# Designing an antibody Fv against profilin

The binder covers a largely helical surface near the C-terminus of profilin, an actin-binding protein. This surface mixes small and nonpolar side chains with charged ones, and neighbouring loops form its edges.

Target sequence: MSVNHLINTVIIGVYVLKSDPRSIYGKQGTGGVVCVKTGKTVIIGVYNEKLQPGAAASVVEKLADYLIDQGY

Starting Fv, heavy and light variable domains: VH: QVQLPESGPRLVKPSETLSLTCSVSGESISATGRSWTWIRQHPGKGLEWIGNIYRRGRTHYSPSLKTRLTISIDTSKNQFYLRLNSATAADTAVYYCARLVLVFSSGLVFDMGMDVWGQGTTVTVSS VL: DIVMTQSPLSLPVTPGEPASISCRSSQSLLDALGLNDLDWYLQKPGQSPQLLIYLASKRASGVPDRFSGSGSGTYFTLKISRVEAEDVGVYYCMQDFLPPYTFGQGTKVEIK

Here is the predicted structure of the unmutated complex.
């Protein structure tokens, strides 16, 4: 299941900022979402106006790399 | 003592492929929480990140090199590799391999920096 | 790409005196964990780089305590409380916040 398929299943007013085979970055108002696919999981980081999108992306992408490295 | 000697041809002709090997000694390249990294330094210039690879083959590449770049790993030989196709004089540099340490604690990943570097190998791209 | 800008680019020092190097990033390096993803490296003449500081303020193993890092967000400082002759070389800051990871231009520290 691709990350794009997961996003299409959920009805959310999210404006897509960036997309690639593993990751989708979405914005909803002043907050947003970072979705990152691993081999067996999808990590979803939801953040509000107190956090820059890059700050969330940095953490979520590194966790995804770690999970992939562990076989997830 | 973990060591990361780089090896490979020191002279590469334009349009050919630049190929380097980093041999990891003192620990298994399959150790958890490691990112195996290539860095280069052009003559008289600063450091440039090229890309990295994890033990299971996941890679990240510098966008400026991505179309020509392949980083690979062979855990049975305890080595990882750099291939840069279509070399030009602009690829002349000292190439380093380095180990980035990642620590997983309390469900979070902490980036501990590149704590071990190879000695560097000079590659010249010239006719 | 996150641009890392160091100042000064050349720093002549007198042994025994303090030294300070600054590093500015084009965007905040403060991640969602509240950590600043900023490293400092020293490249001594003729040697490979060596890690001095990670996460903006944490000293790597074996690094003398005369080296300290501070700062947050977009502005970071490396301080040497008393420069020694062995501290000469080129100092680089580096962000590992988001790919592509990028270095500053380097600060050459040398004895007057």
């Amino acid at each position: 299941m691709s990350v794009n398929h997961l996003i299409n299943t959920v009805i959310i007013g999210v404006y897509v900022l960036k997309s690639d085979p593993r990751s989708i970055y979405g914005k909803q108002g002043t907050g947003g979402v970072v979705c990152v696919k691993t081999g067996k999981t999808v990590i979803i980081g939801v953040y509000n106006e107190k956090l820059q999108p890059g700050a969330a992306a940095s953490v979520v992408e590194k966790l995804a790399d770690y999970l992939i490295d562990q076989g997830y | 003592q973990v060591q990361l000697p780089e090896s490979g041809p020191r002279l590469v002709k334009p349009s050919e492929t630049l190929s380097l090997t980093c041999s990891v000694s003192g620990e298994s390249i399959s150790a958890t929480g490691r990112s195996w990294t290539w860095i280069r330094q052009h003559p008289g210039k600063g450091l440039e990140w090229i890309g990295n690879i994890y033990r299971r083959g996941r890679t990240h590449y510098s966008p400026s090199l991505k179309t020509r770049l392949t980083i690979s790993i062979d855990t049975s030989k305890n080595q990882f590799y750099l291939r840069l196709n279509s070399a030009t004089a602009a690829d002349t540099a000292v190439y380093y391999c380095a180990r980035l340490v990642l620590v997983f604690s309390s469900g979070l990943v902490f980036d501990m920096g590149m704590d071990v570097w190879g000695q560097g190998t000079t590659v010249t791209v010239s006719s | 790409d996150i641009v890392m800008t160091q100042s000064p680019l050349s720093l002549p020092v007198t042994p025994g005196e303090p030294a300070s190097i600054s590093c500015r990033s084009s965007q905040s390096l403060l991640d969602a964990l509240g950590l600043n993803d900023l490293d400092w490296y020293l490249q001594k003449p003729g040697q490979s780089p060596q890690l001095l500081i990670y996460l903006a303020s944490k000293r790597a193993s074996g690094v003398p305590d005369r080296f300290s890092g501070s700062g947050s967000g977009t502005y970071f400082t490396l301080k040497i409380s008393r420069v020694e002759a062995e501290d000469v070389g080129v100092y680089y800051c580096m962000q590992d916040f988001l790919p592509p990871y990028t270095f500053g231009q380097g600060t050459k520290v040398e004895i007057k």

All structures and outcomes here come from computation, and none has been measured. Numbering is sequential along each chain and follows no antibody scheme. Binder residues are labelled heavy or light, and all others belong to profilin. Each design is built on and compared with the incumbent, the best design up to that point.

## Heavy G107D

Adding heavy G107D to the binder should make binding much tighter. The glycine in CDR-H3 only grazes L63, and the aspartate has no lasting contact with profilin, so direct contacts do not explain the gain.

Elsewhere, heavy L102 settles against K62 and D65, and the heavy G33 backbone forms a hydrogen bond to D69. Heavy T32 loses its bond to Q70, and heavy Y54 and R55 give up some contact with D69. Replacing a flexible glycine may favor a loop shape that fits the helix better. This design becomes the incumbent.

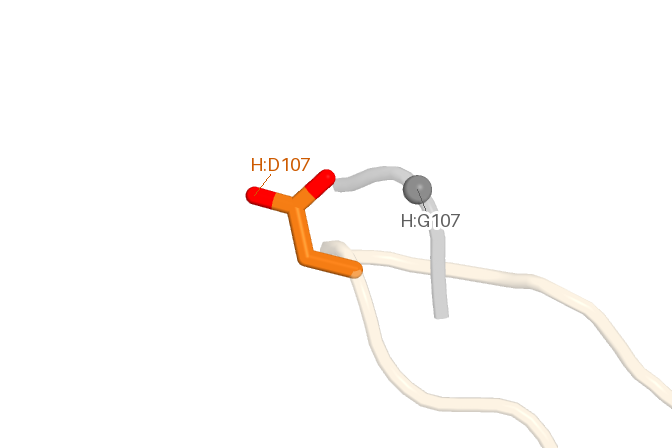
Heavy G107D, with the old side chain in gray and the new one in orange; target residues, blue in these close-ups, are too distant to be drawn here. These views use one predicted model apiece and draw its polar contacts as dashes; the description keeps to bonds found in a majority of the models.

## Heavy Y54V + R58I + F110T

Together, heavy Y54V + R58I + F110T are predicted to weaken binding greatly. In CDR-H2, heavy Y54 rests on D65, whereas the valine lies against D69. Heavy R58 forms a salt bridge with D65 and touches R22 and I68, and the isoleucine keeps only I68. In CDR-H3, heavy F110 brushes K62, while the threonine makes no stable contact.

Losing two aromatic rings could disturb the packing of the loops themselves, but this design cannot assign the cost to any one substitution. None is kept.

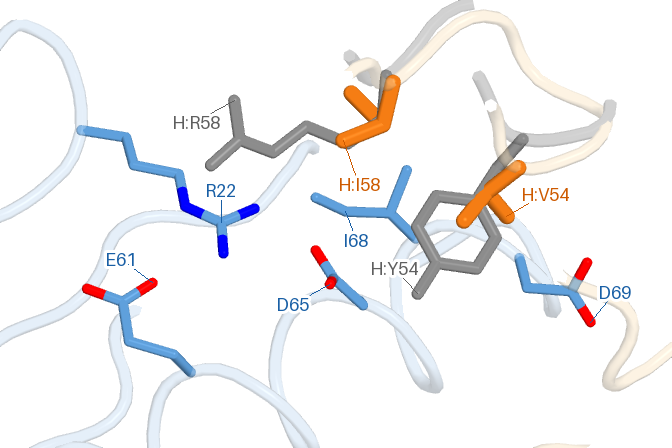
Heavy R58I and Y54V beside profilin R22, E61, D65, I68 and D69.

## Heavy R58V

In the heavy R58V variant, predicted recognition of profilin is improved over the incumbent. The arginine pairs with D65 but also brings its positive charge close to R22. Valine gives up both interactions and retains the nonpolar contact with I68.

Relief of repulsion plausibly outweighs the lost salt bridge. Isoleucine also removes that charge, so the preceding result probably reflects its extra bulk or the accompanying substitutions. Heavy R58V joins G107D in the incumbent.

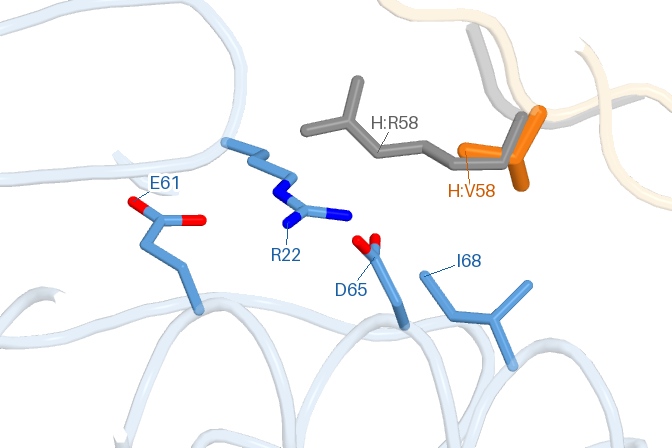
Heavy R58V with profilin R22, E61, D65 and I68.

## Light F97N

With light F97N in place, the model has the target engaged far worse than by the incumbent. The CDR-L3 phenylalanine lies across G54, A55 and S58, and its backbone hydrogen-bonds to S58. Asparagine still bonds to S58 but loses the packing.

Such small target residues leave a flat patch that a ring can cover, probably much better than a short amide. Heavy H60 also leaves D65 for R22, suggesting that the disturbance spreads across the interface. The phenylalanine stays.

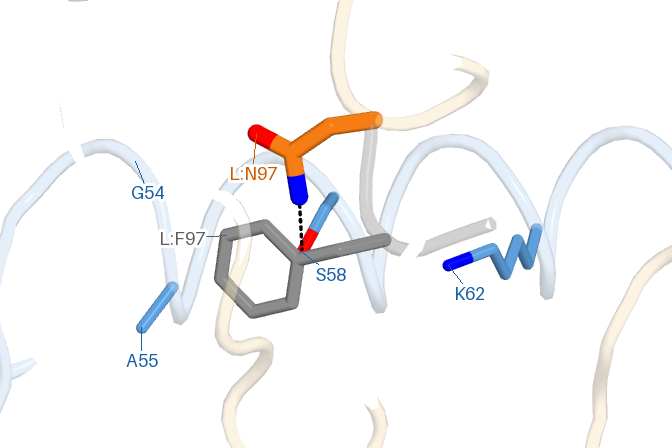
Light F97N near profilin G54, A55, S58 and K62.

## Heavy T32S

The binder carrying heavy T32S roughly matches the incumbent in predicted binding. The CDR-H1 threonine has only glancing contact with D69 and Q70, while serine forms a hydrogen bond to Q70. At the rim of the site, such a bond may be worth little more than the bond to water it replaces. The substitution is not carried forward.

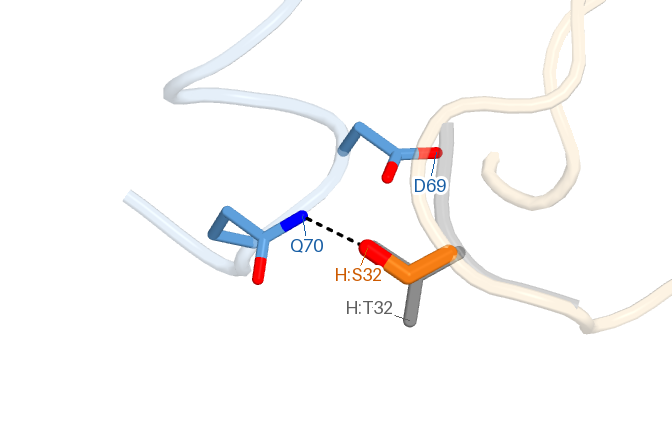
Heavy T32S beside profilin D69 and Q70.

## Heavy R55E

Introducing heavy R55E should make binding weaker. This CDR-H2 arginine lies along D69, forming a salt bridge with its side chain and a hydrogen bond with its backbone. Glutamate loses these interactions and puts a negative charge beside the aspartate, which likely accounts for the drop. Heavy Y54 picks up contact with D69, apparently without making up the difference. The arginine is retained.

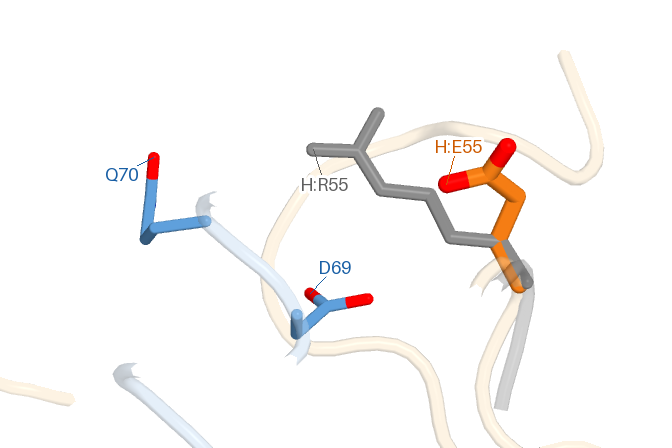
Heavy R55E with profilin D69 and Q70.

## Light L33S

The computed effect of light L33S is to weaken binding sharply. The CDR-L1 leucine makes a hydrophobic contact with V59, which the small, polar serine hardly reaches. As with light F97N, heavy H60 moves from D65 to R22. The inference is that nonpolar contacts from the light chain help seat the whole Fv. The incumbent keeps its leucine.

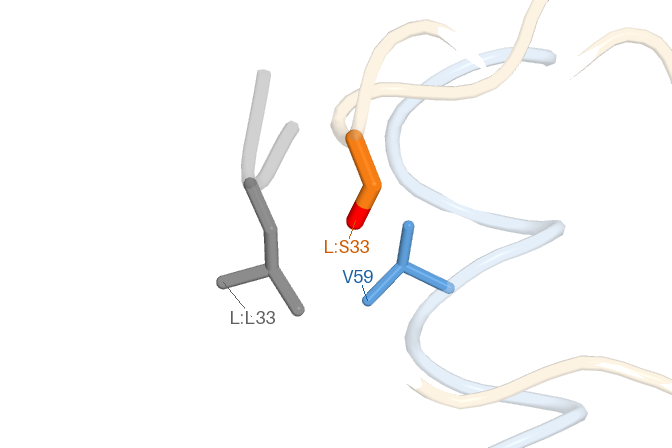
Light L33S next to profilin V59.

## Heavy Y54G

In the heavy Y54G variant, modelled recognition is about equal to that of the incumbent. The tyrosine rests on D65 and donates a hydrogen bond to it, whereas glycine has no persistent contact. Despite its size and place in the interface, this side chain appears to contribute little overall. The incumbent is unchanged.

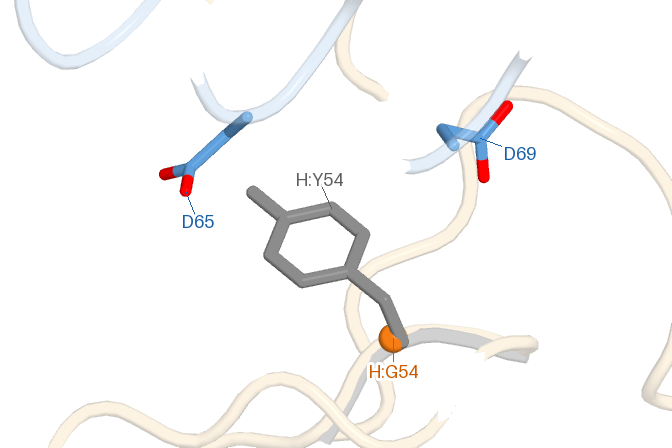
Heavy Y54G near profilin D65 and D69.

## Heavy H60F

With heavy H60F in place, profilin is expected to be engaged much less well than by the incumbent. The CDR-H2 histidine sits against D65 and hydrogen-bonds to it. Phenylalanine has no polar group to offer the carboxylate and lies against R22 instead.

Heavy L102 also loses K62 and D65, and heavy R56 loses its packing against D69. The histidine's bond may therefore help position the heavy chain in a way that the heavy Y54 bond does not. The substitution is dropped.

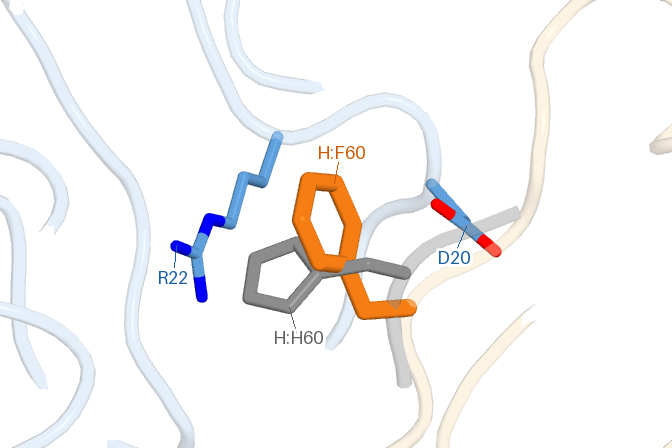
Heavy H60F with profilin D20 and R22, the old binder superimposed on the new pose.

## Heavy F104L + V109T + F110P

The binder carrying heavy F104L + V109T + F110P falls far short of the incumbent in predicted binding. All three positions are in CDR-H3. Heavy F104 contacts Y66, and the leucine reaches both Y66 and D69. Heavy V109 nestles against K62 and L63, which the more polar threonine no longer holds. Proline packs against K62, where heavy F110 makes only slight contact.

The Fv shifts on the target, and heavy H60 again loses D65. Reduced hydrophobic contact or a backbone reshaped by proline could be responsible, but the effects cannot be separated. All three are discarded.

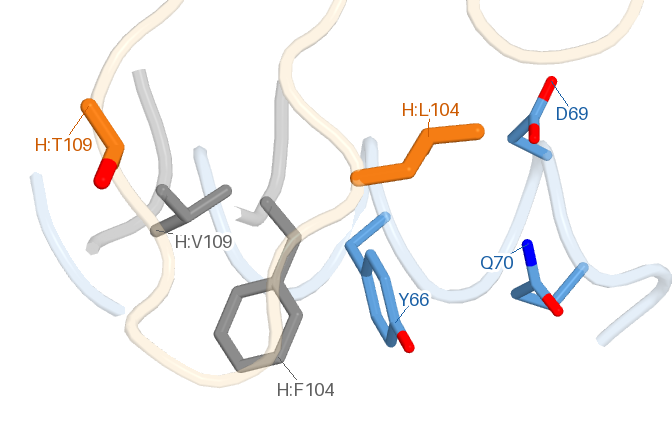
Heavy F104L and V109T with profilin Y66, D69 and Q70, the old binder superimposed on the new pose.

## Heavy Y54F

Adding heavy Y54F should leave binding about the same. The ring remains against D65, but without the hydroxyl the hydrogen bond is gone. This agrees with the glycine result: neither the bond nor the ring seems essential. Tyrosine remains in the incumbent.

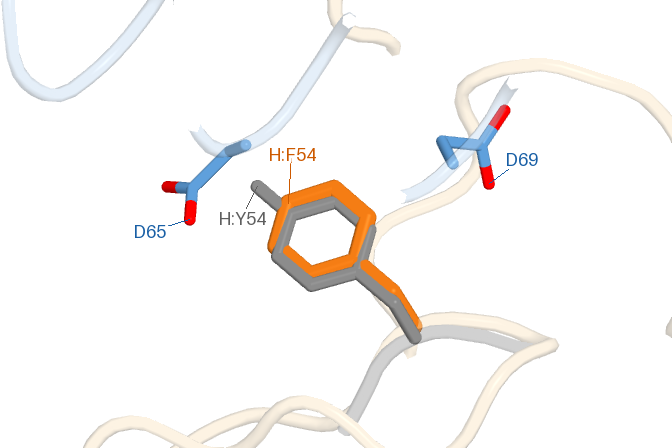
Heavy Y54F beside profilin D65 and D69.

## Light F97T

Light F97T is predicted to weaken binding substantially. Threonine preserves the backbone hydrogen bond to S58 but not the ring's cover of G54, A55 and S58. Both asparagine and threonine thus bond to S58 and still fare poorly, pointing to the broad nonpolar contact as what matters here. The substitution is not adopted.

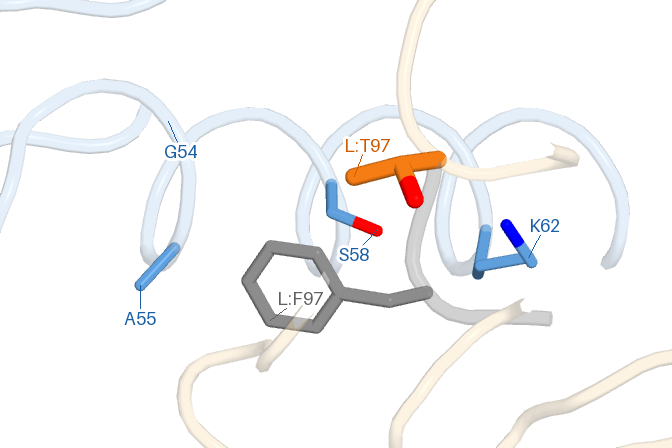
Light F97T with profilin G54, A55, S58 and K62.

## Light D96N

In the light D96N variant, computed recognition is level with the incumbent. This CDR-L3 residue hydrogen-bonds to K62 through its backbone, and asparagine does the same. The side-chain charge seems to matter little, perhaps because light D37 and heavy D111 already pair with the lysine. The aspartate stays.

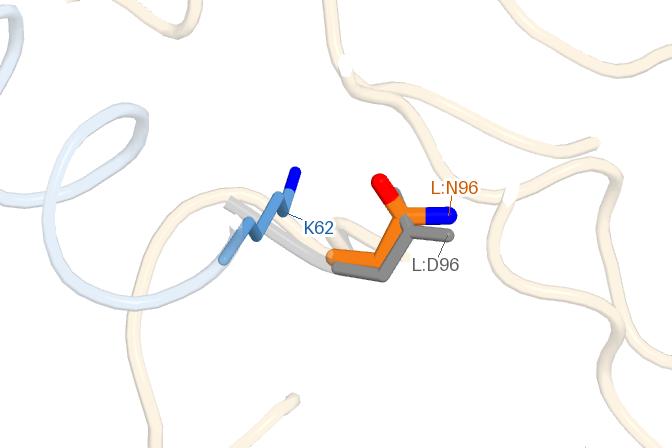
Light D96N near profilin K62.

## Heavy L100G + light P99K + light Y101H

With heavy L100G + light P99K + light Y101H in place, the target is predicted to be engaged better than by the incumbent. None of the original residues, one in CDR-H3 and two in CDR-L3, is in regular contact with profilin. The new lysine forms a salt bridge with D65, while the glycine and histidine remain out of contact. Light D37 loses a hydrogen bond to S58.

The salt bridge is an attractive explanation, since it restores a positive partner for D65 without the close approach to R22 seen with heavy R58. However, the other substitutions may alter loop packing, and none is tested alone. All three enter the incumbent.

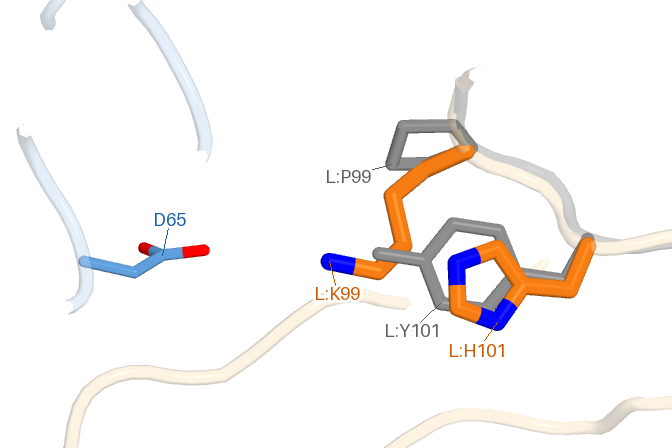
Light P99K and Y101H with profilin D65.

## Light L30I

The binder carrying light L30I is on a par with the incumbent in modelled binding. Leucine and isoleucine both only skim A55 from CDR-L1, so exchanging these similar side chains changes little at the interface. The leucine is kept.

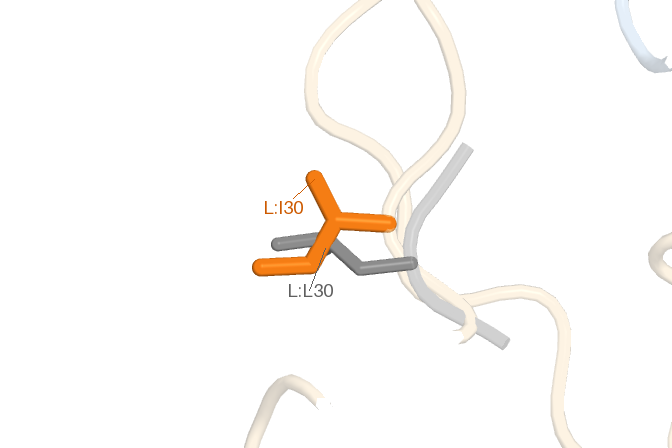
Light L30I, with no profilin residue near enough to be drawn.

## The final design

The best design overall carries heavy R58V + L100G + G107D and light P99K + Y101H. It is predicted to bind far better than the starting Fv, and its interface is modelled with confidence.

Final sequences: VH: QVQLPESGPRLVKPSETLSLTCSVSGESISATGRSWTWIRQHPGKGLEWIGNIYRRGVTHYSPSLKTRLTISIDTSKNQFYLRLNSATAADTAVYYCARGVLVFSSDLVFDMGMDVWGQGTTVTVSS VL: DIVMTQSPLSLPVTPGEPASISCRSSQSLLDALGLNDLDWYLQKPGQSPQLLIYLASKRASGVPDRFSGSGSGTYFTLKISRVEAEDVGVYYCMQDFLKPHTFGQGTKVEIK

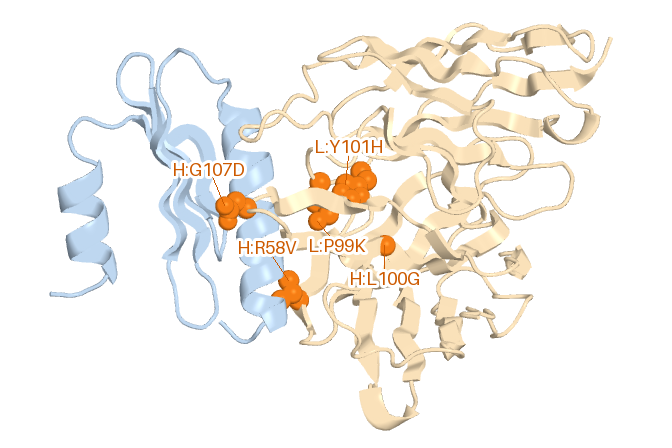
The final complex, with profilin in pale blue, the Fv in pale orange and the side chains that differ from the start as orange spheres.

## What this profilin surface wants

The predictions favor nonpolar cover at one end of the site: an aromatic ring at light 97 over G54, A55 and S58, and a hydrophobic side chain at light 33 against V59. Small polar replacements are costly at both positions. In CDR-H3, heavy L102, F104 and V109 cover K62, L63 and Y66, though their individual contributions are untested. Aspartate is preferred to glycine at heavy 107, probably for an indirect reason.

Around the charged residues, the predictions favor arginine at heavy 55 for D69, hydrogen-bonding histidine at heavy 60 for D65, and a small hydrophobic residue such as valine at heavy 58 against I68. Lysine at light 99 also pairs with D65, but is supported only as part of a combination. Light D37 and heavy D111 supply the negative partners for K62.

Heavy 32 and 54 and light 30 and 96 tolerate the single substitutions tried. The predictions argue against placing like charge beside R22 or D69, removing the polar group at heavy 60, and stripping nonpolar contact from the helical face.